# A minibinder for an Ensifer DUF4180 protein, replacement by replacement

The target is a DUF4180 domain-containing protein from Ensifer, possibly a single domain of it: MEQLVEIGNTRVLRCADEGGLLRVAGDANDFLGDAWAHSADMLAIPVTRLGPDFLNLSTRVAGEVFQKFVNYRMKCAIVGDISGALESSKALGDFVRETNKGNALWFVHDFDALRLKLASAA

The starting design is a 79-residue minibinder: GLISEEEARAGLQELARLEDPDLVWSLFLSLYRELGNPEAMKRVISDLLRNGEVKNKHIRWTFYEMAQYAEDEEAAAAQ

Backbone model:
Amino acid sequence: MEQLVEIGNTRVLRCADEGGLLRVAGDANDFLGDAWAHSADMLAIPVTRLGPDFLNLSTRVAGEVFQKFVNYRMKCAIVGDISGALESSKALGDFVRETNKGNALWFVHDFDALRLKLASAA
Amino acid sequence: GLISEEEARAGLQELARLEDPDLVWSLFLSLYRELGNPEAMKRVISDLLRNGEVKNKHIRWTFYEMAQYAEDEEAAAAQ
């Protein structure tokens, strides 16, 4: 069950663990629609909602999804353990480290880590 | 390959100045085919990202996609 959570000045839609997957860029529209229905500033998307090609950057699925979120001014956090994907890709690791330094797109291990990151940014 | 690592680097530096990720991806695939060396391509891409030569955010994301592509090709060649 999805839940709107306010952390500091950010309204975060915590997406449900089960539901439609982000398999292609078009799937982002459902997530954006849900965010707009709750007046959310940020989507927190569990790793269980990612399609099998999402974390392989060479498929360009993640890049296209993230570009759509940026175009619609929706911040995004991917929540969960991605250590398996990180073991097989240095490029993914470098990407994650860079984007975590910004404020638009984050990878965090769990929702508590997201709370901390948003609290320290405020 | 048909081009040297130096020529591939120069080509990638030109791509880093573009603003269209799809065009960058297409031209990257051509450069990669001409260089024919996944490890060298991966190294050059990593150098440009590290040195701050890719300034546009969406082009930097494309460069990470390119790096992953080269990693995948290197792994496939090792099998």

The target's site is largely helical, with hydrophobic L57, F66 and F95 among polar residues such as N56, S58, R60, S89 and E98. The binder meets it mainly with helix 4, while D22 and W25 of helix 2 contact target R60. Both chains have an R60, so watch which is meant.

All structures and outcomes here are computer predictions, untested by experiment. Each mutant is built from and compared with the incumbent, the best design so far, and every replacement is in the binder.

## 1. H58D/T62V

With H58D/T62V, predicted binding is weaker. In helix 4, H58 rests against target Q67, which the shorter aspartate only grazes. Position 62 hardly reaches target R60 as either threonine or valine. Lost packing is a plausible cause, uncompensated by a new hydrogen bond from binder D72 to target N56.

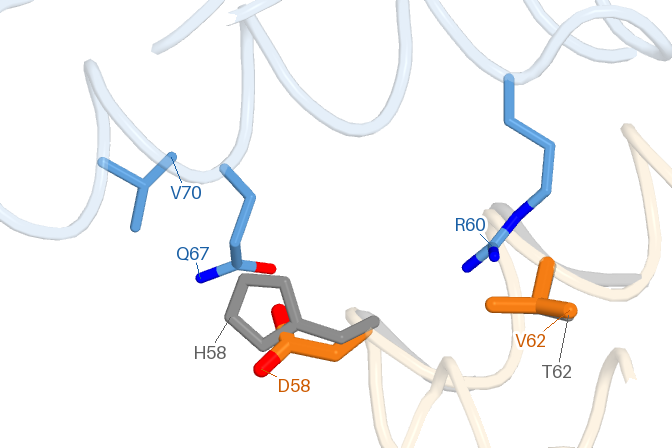
H58D/T62V near target R60, Q67 and V70, with old side chains gray, new ones orange and target residues blue. The close-ups each come from a single predicted structure, whose polar contacts are dashed; the discussion ignores those that don't recur across predictions.

## 2. E65S

E65S leaves predicted binding essentially unchanged. In helix 4, E65 lies against target L57 and R60, forming a salt bridge with the latter. Serine instead hydrogen-bonds to the L57 backbone. Elsewhere, binder D72 loses its bond to target S58, while binder P21 and W61 gain contacts with target R60 and L105, respectively. These exchanges may cancel, and the incumbent stays.

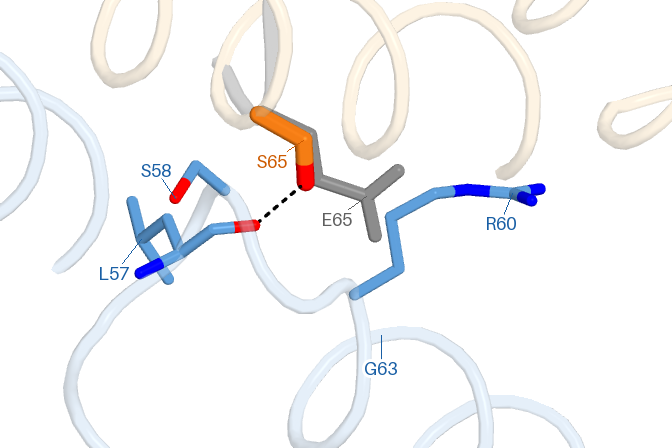
E65S with target L57, S58, R60 and G63.

## 3. D22F/E71D

Predicted binding is much weaker for D22F/E71D, and the model cannot place the binder reliably. Phenylalanine cannot keep D22's salt bridge to target R60. E71, in helix 4, hydrogen-bonds to target S89 and the backbone of K90 and A91, which a shorter aspartate may not reach. Either loss could be responsible.

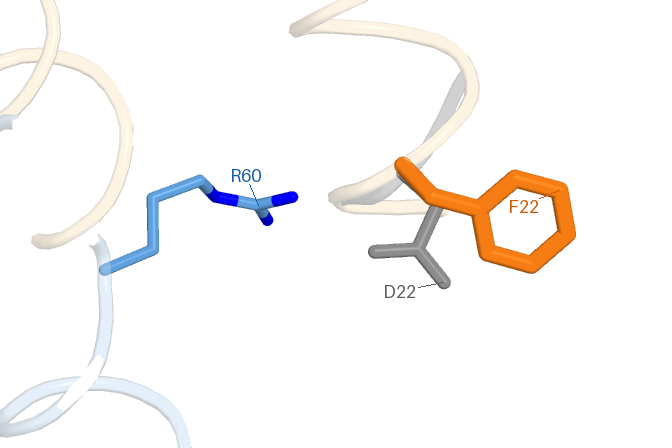
D22F near target R60, overlaid on the earlier design's pose.

## 4. A67L/Y69K

A67L/Y69K makes no appreciable difference to predicted binding. In helix 4, leucine packs against target A91, which alanine only brushed, but lysine gives up most of Y69's contact with target S58. Binder Q68 also loses its bond to target S89. Gains and losses seem to balance, and neither replacement is kept.

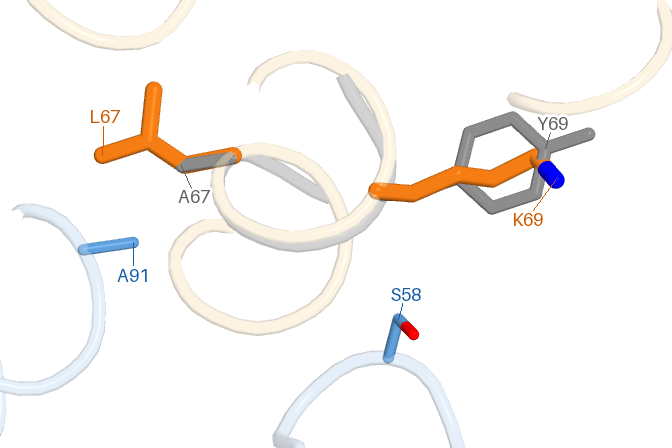
A67L/Y69K beside target S58 and A91.

## 5. D22W/Y64E

Under D22W/Y64E, predicted binding is sharply reduced, with no dependable pose. The salt bridge from position 22 to target R60 is again impossible. Binder Y64, in helix 4, lies across target D94, F95 and E98 and hydrogen-bonds to E98. Glutamate removes that ring and brings negative charge toward acidic residues, which probably adds to the damage.

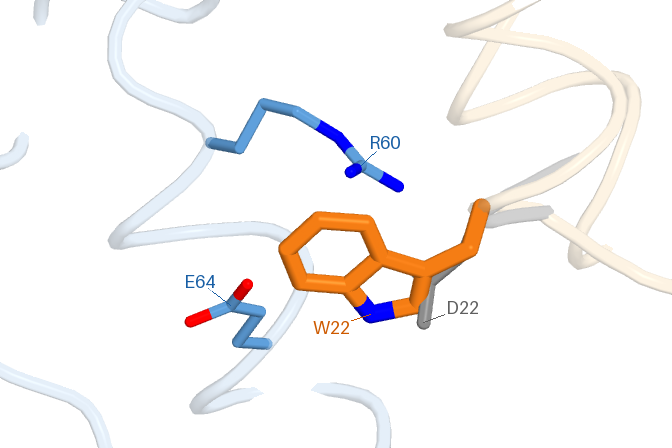
D22W near target R60 and E64, overlaid on the earlier design's pose.

## 6. H58L/A67N

H58L/A67N reduces predicted binding. Leucine lies against target Q67 as histidine did, asparagine is as marginal to target A91 as alanine was, and binder W61 even gains contact with target V70. The contacts do not explain the decline.

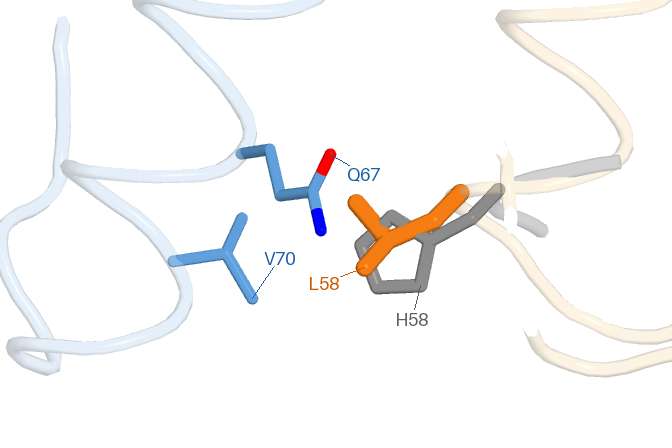
H58L beside target Q67 and V70.

## 7. E65Y

With E65Y alone, predicted binding is far weaker and the pose becomes uncertain. Tyrosine cannot form the salt bridge to target R60, but neither could the tolerated serine. The likelier problem is fitting a large ring into the space by target L57 and R60.

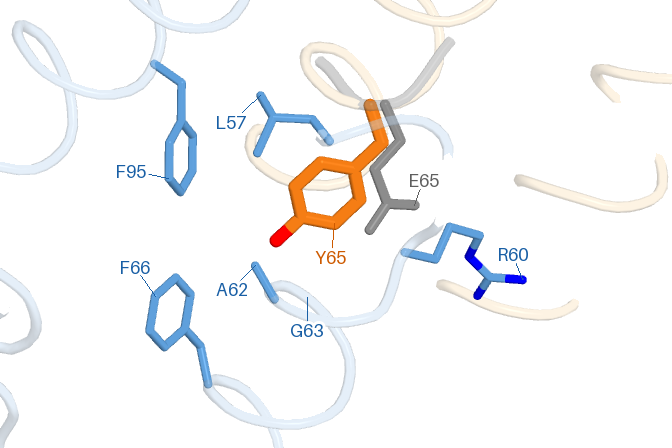
E65Y among target L57, R60, A62, G63, F66 and F95.

## 8. Y69Q/E71L

For Y69Q/E71L, predicted binding is greatly reduced and no convincing complex emerges. Glutamine removes the ring that rests on target S58, and leucine's side chain cannot hydrogen-bond to target S89, K90 or A91. Since mutant 4 tolerated losing Y69, suspicion falls mainly on E71L.

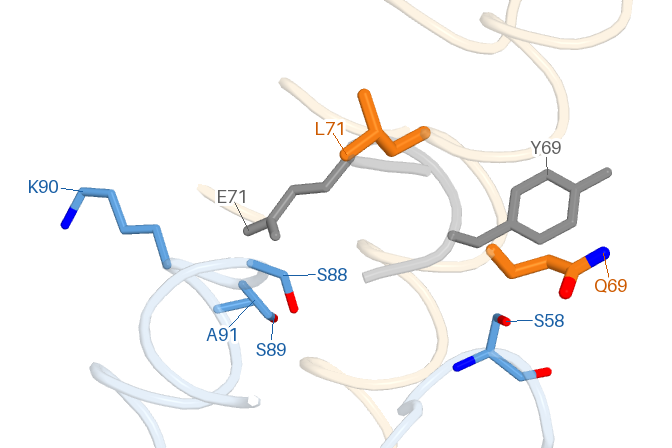
Y69Q/E71L with target S58 and S88 through A91.

## 9. L2R/D72E

L2R/D72E improves predicted binding and becomes the incumbent. Position 2, in a loop, makes no lasting target contact before or after. In helix 4, D72 hydrogen-bonds to target S58, whereas the longer glutamate reaches both N56 and S58. Binder P21 also gains a backbone hydrogen bond to target R60, and binder Q68 shifts its packing from target S58 to S89. Extra reach at 72 is an attractive explanation, though it is not tested alone.

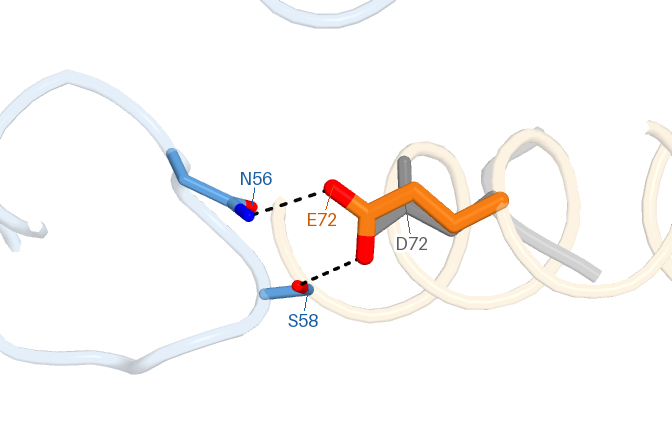
D72E beside target N56 and S58.

## 10. P21N/E71N

Predicted binding is much weaker with P21N/E71N, which has no reliable pose. P21, in helix 2, bonds to target R60 through its backbone, so replacing it might matter through local geometry. Asparagine at 71 is shorter than glutamate and uncharged, probably a poorer partner for the backbone NH groups of target K90 and A91.

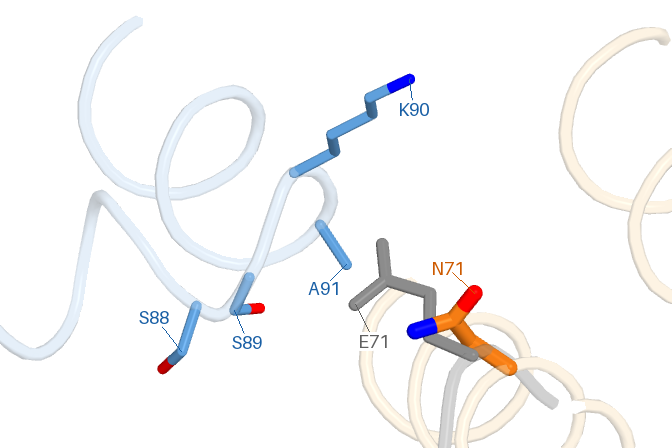
E71N with target S88, S89, K90 and A91.

## 11. D22E/E65I

D22E/E65I strongly reduces predicted binding, leaving the binder's placement unresolved. Both original residues form salt bridges with target R60. Glutamate at 22 keeps the charge but lengthens a side chain already near acidic target E64. Isoleucine at 65 removes the charge and adds branched bulk that may fit poorly by target L57.

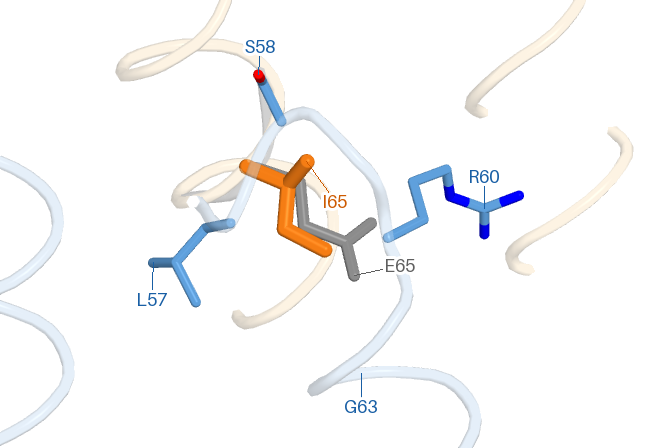
E65I near target L57, S58, R60 and G63, overlaid on the earlier design's pose.

## 12. D22A/E65K

With D22A/E65K, predicted binding is again far weaker, and no trustworthy pose is found. The pair removes both acidic partners of target R60 and puts a positive charge beside it, so repulsion may compound the lost attraction.

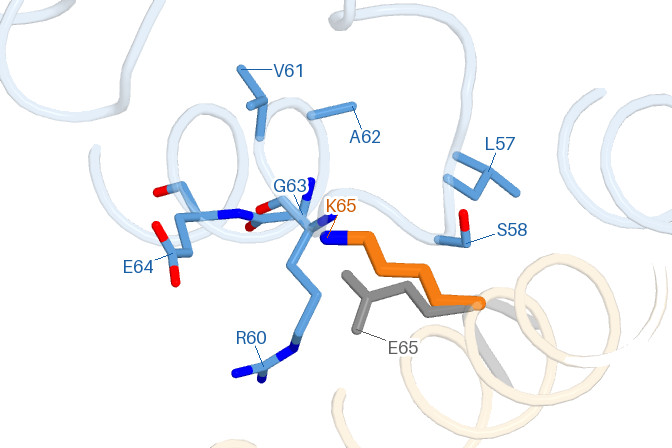
E65K near target L57, S58 and R60 through E64, overlaid on the earlier design's pose.

## 13. H58Y

H58Y gives stronger predicted binding and is carried forward. In the incumbent, H58 leans on target V70; tyrosine covers both Q67 and V70. As this is the only replacement, the credit is its own. A broad aromatic ring seems to span this patch better than histidine, or the aspartate and leucine tried earlier.

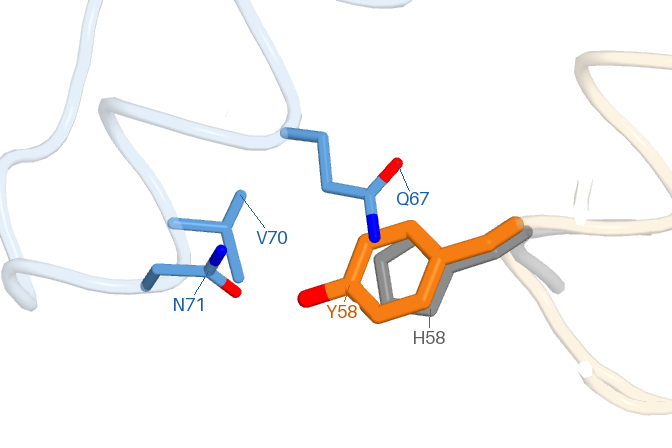
H58Y with target Q67, V70 and N71.

## 14. D22E/W25I

For D22E/W25I, predicted binding is much reduced. Glutamate keeps the salt bridge to target R60 and, like aspartate, sits near target E64. W25 covers target S58 and R60, while isoleucine touches only R60. Binder P21 loses its bond to target R60, and binder Y69 its packing on target S58. The tryptophan may organize this corner, although D22E could contribute.

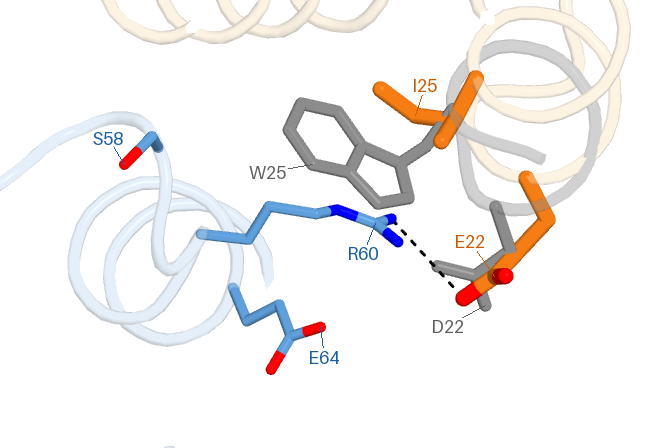
D22E/W25I beside target S58, R60 and E64.

## 15. W25Y/W61K

W25Y/W61K makes predicted binding far weaker, with no settled pose. Tyrosine shrinks the ring over target S58 and R60. W61, in helix 4, nestles against target F66, Q67, F95 and L105, a mostly hydrophobic patch where a charged lysine would probably be costly.

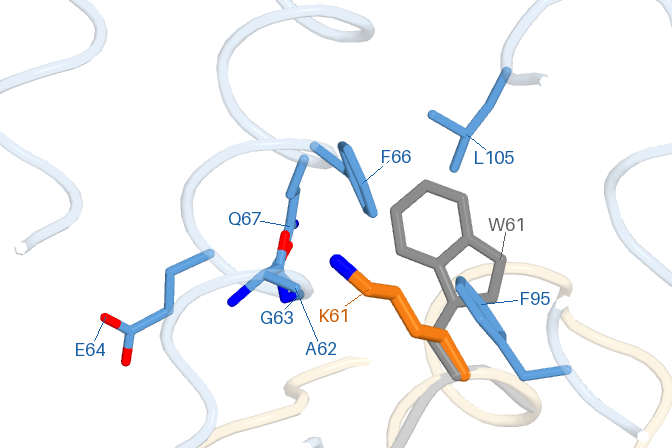
W61K near target F66, Q67, F95 and L105, overlaid on the earlier design's pose.

## 16. W61F/A76K

With W61F/A76K, predicted binding is improved, and this mutant takes over as incumbent. Phenylalanine keeps tryptophan's contacts with target F66 and F95, but trades Q67 and L105 for L57, A62 and G63. Position 76, further along helix 4, has no persistent target contact either way. A snugger fit for the smaller ring is the natural inference, despite binder Q68 losing a hydrogen bond to target S89, but an indirect effect of A76K remains possible.

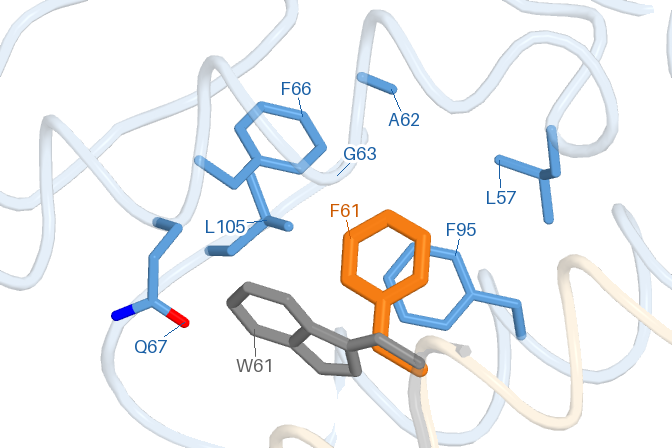
W61F among target L57, A62, G63, F66, Q67, F95 and L105.

## 17. P21L/E71K

P21L/E71K greatly weakens predicted binding, and the model finds no convincing arrangement. Leucine may disturb the backbone that bonds to target R60. Lysine at 71 reverses the charge and cannot accept hydrogen bonds from the target's K90 and A91 backbone.

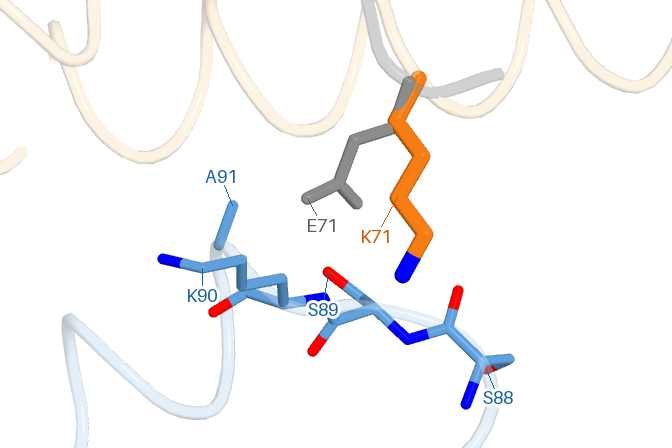
E71K near target S88 through A91, overlaid on the earlier design's pose.

## 18. R60H/Y69L

Predicted binding is sharply reduced by R60H/Y69L, and the pose is unreliable. Binder R60, in helix 4, packs against target E98 and forms a salt bridge with it. Histidine is shorter and mostly neutral, so probably cannot do the same. Leucine also removes the ring lying on target S58.

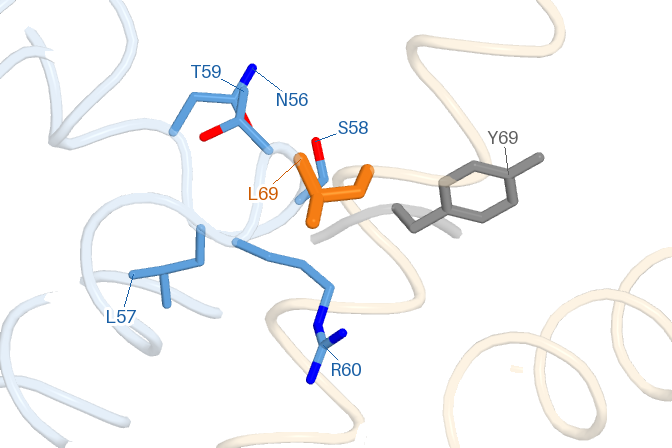
Y69L near target N56 through R60, overlaid on the earlier design's pose.

## 19. R60M

R60M leaves predicted binding far weaker, without a credible pose. Methionine offers a long, flexible side chain but no charge to pair with target E98. This single replacement suggests that the salt bridge matters, and that R60H could account for the previous result.

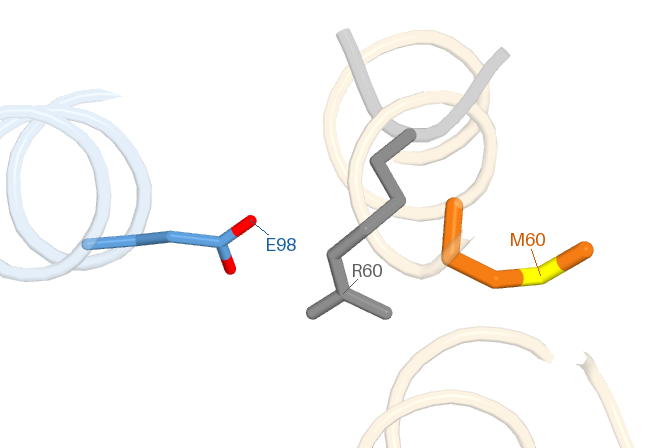
R60M near target E98, overlaid on the earlier design's pose.

## The resulting design

The best design is mutant 16, which carries L2R/H58Y/W61F/D72E/A76K: GRISEEEARAGLQELARLEDPDLVWSLFLSLYRELGNPEAMKRVISDLLRNGEVKNKYIRFTFYEMAQYAEEEEAKAAQ

Its predicted binding is much stronger than the starting design's, and its interface is modelled with confidence.

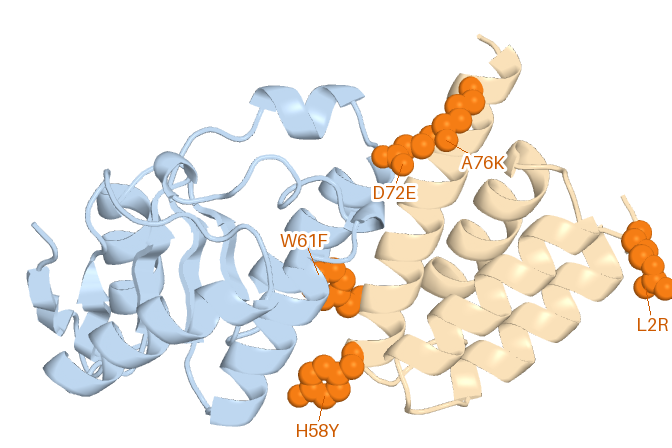
The final complex, with the target pale blue, the binder pale orange and side chains that differ from the start as orange spheres.

## What this target wants from a binder

The predictions favor aromatic side chains along helix 4: tyrosine at 58 across target Q67 and V70, phenylalanine at 61 against target L57, F66 and F95, and the original Y64 over target D94, F95 and E98. On helix 2, they favor keeping W25 against target S58 and R60.

Around these rings, they favor complementary charges and hydrogen bonds with the right reach. Binder R60 pairs with target E98, and binder D22 and E65 with target R60, although serine is tolerated at 65. Binder E71 bonds to target S89 and the K90 and A91 backbone, while binder Q68 and E72 engage the target's N56 to S58 stretch. Every mutant altering D22 or E71 fares much worse, but each carries a second replacement, so the case for them is indirect.

The predictions argue against removing the positive charge at binder position 60, putting bulk at 65, or replacing the rings at 61 and 64 with charged residues, though that last warning also rests on paired replacements.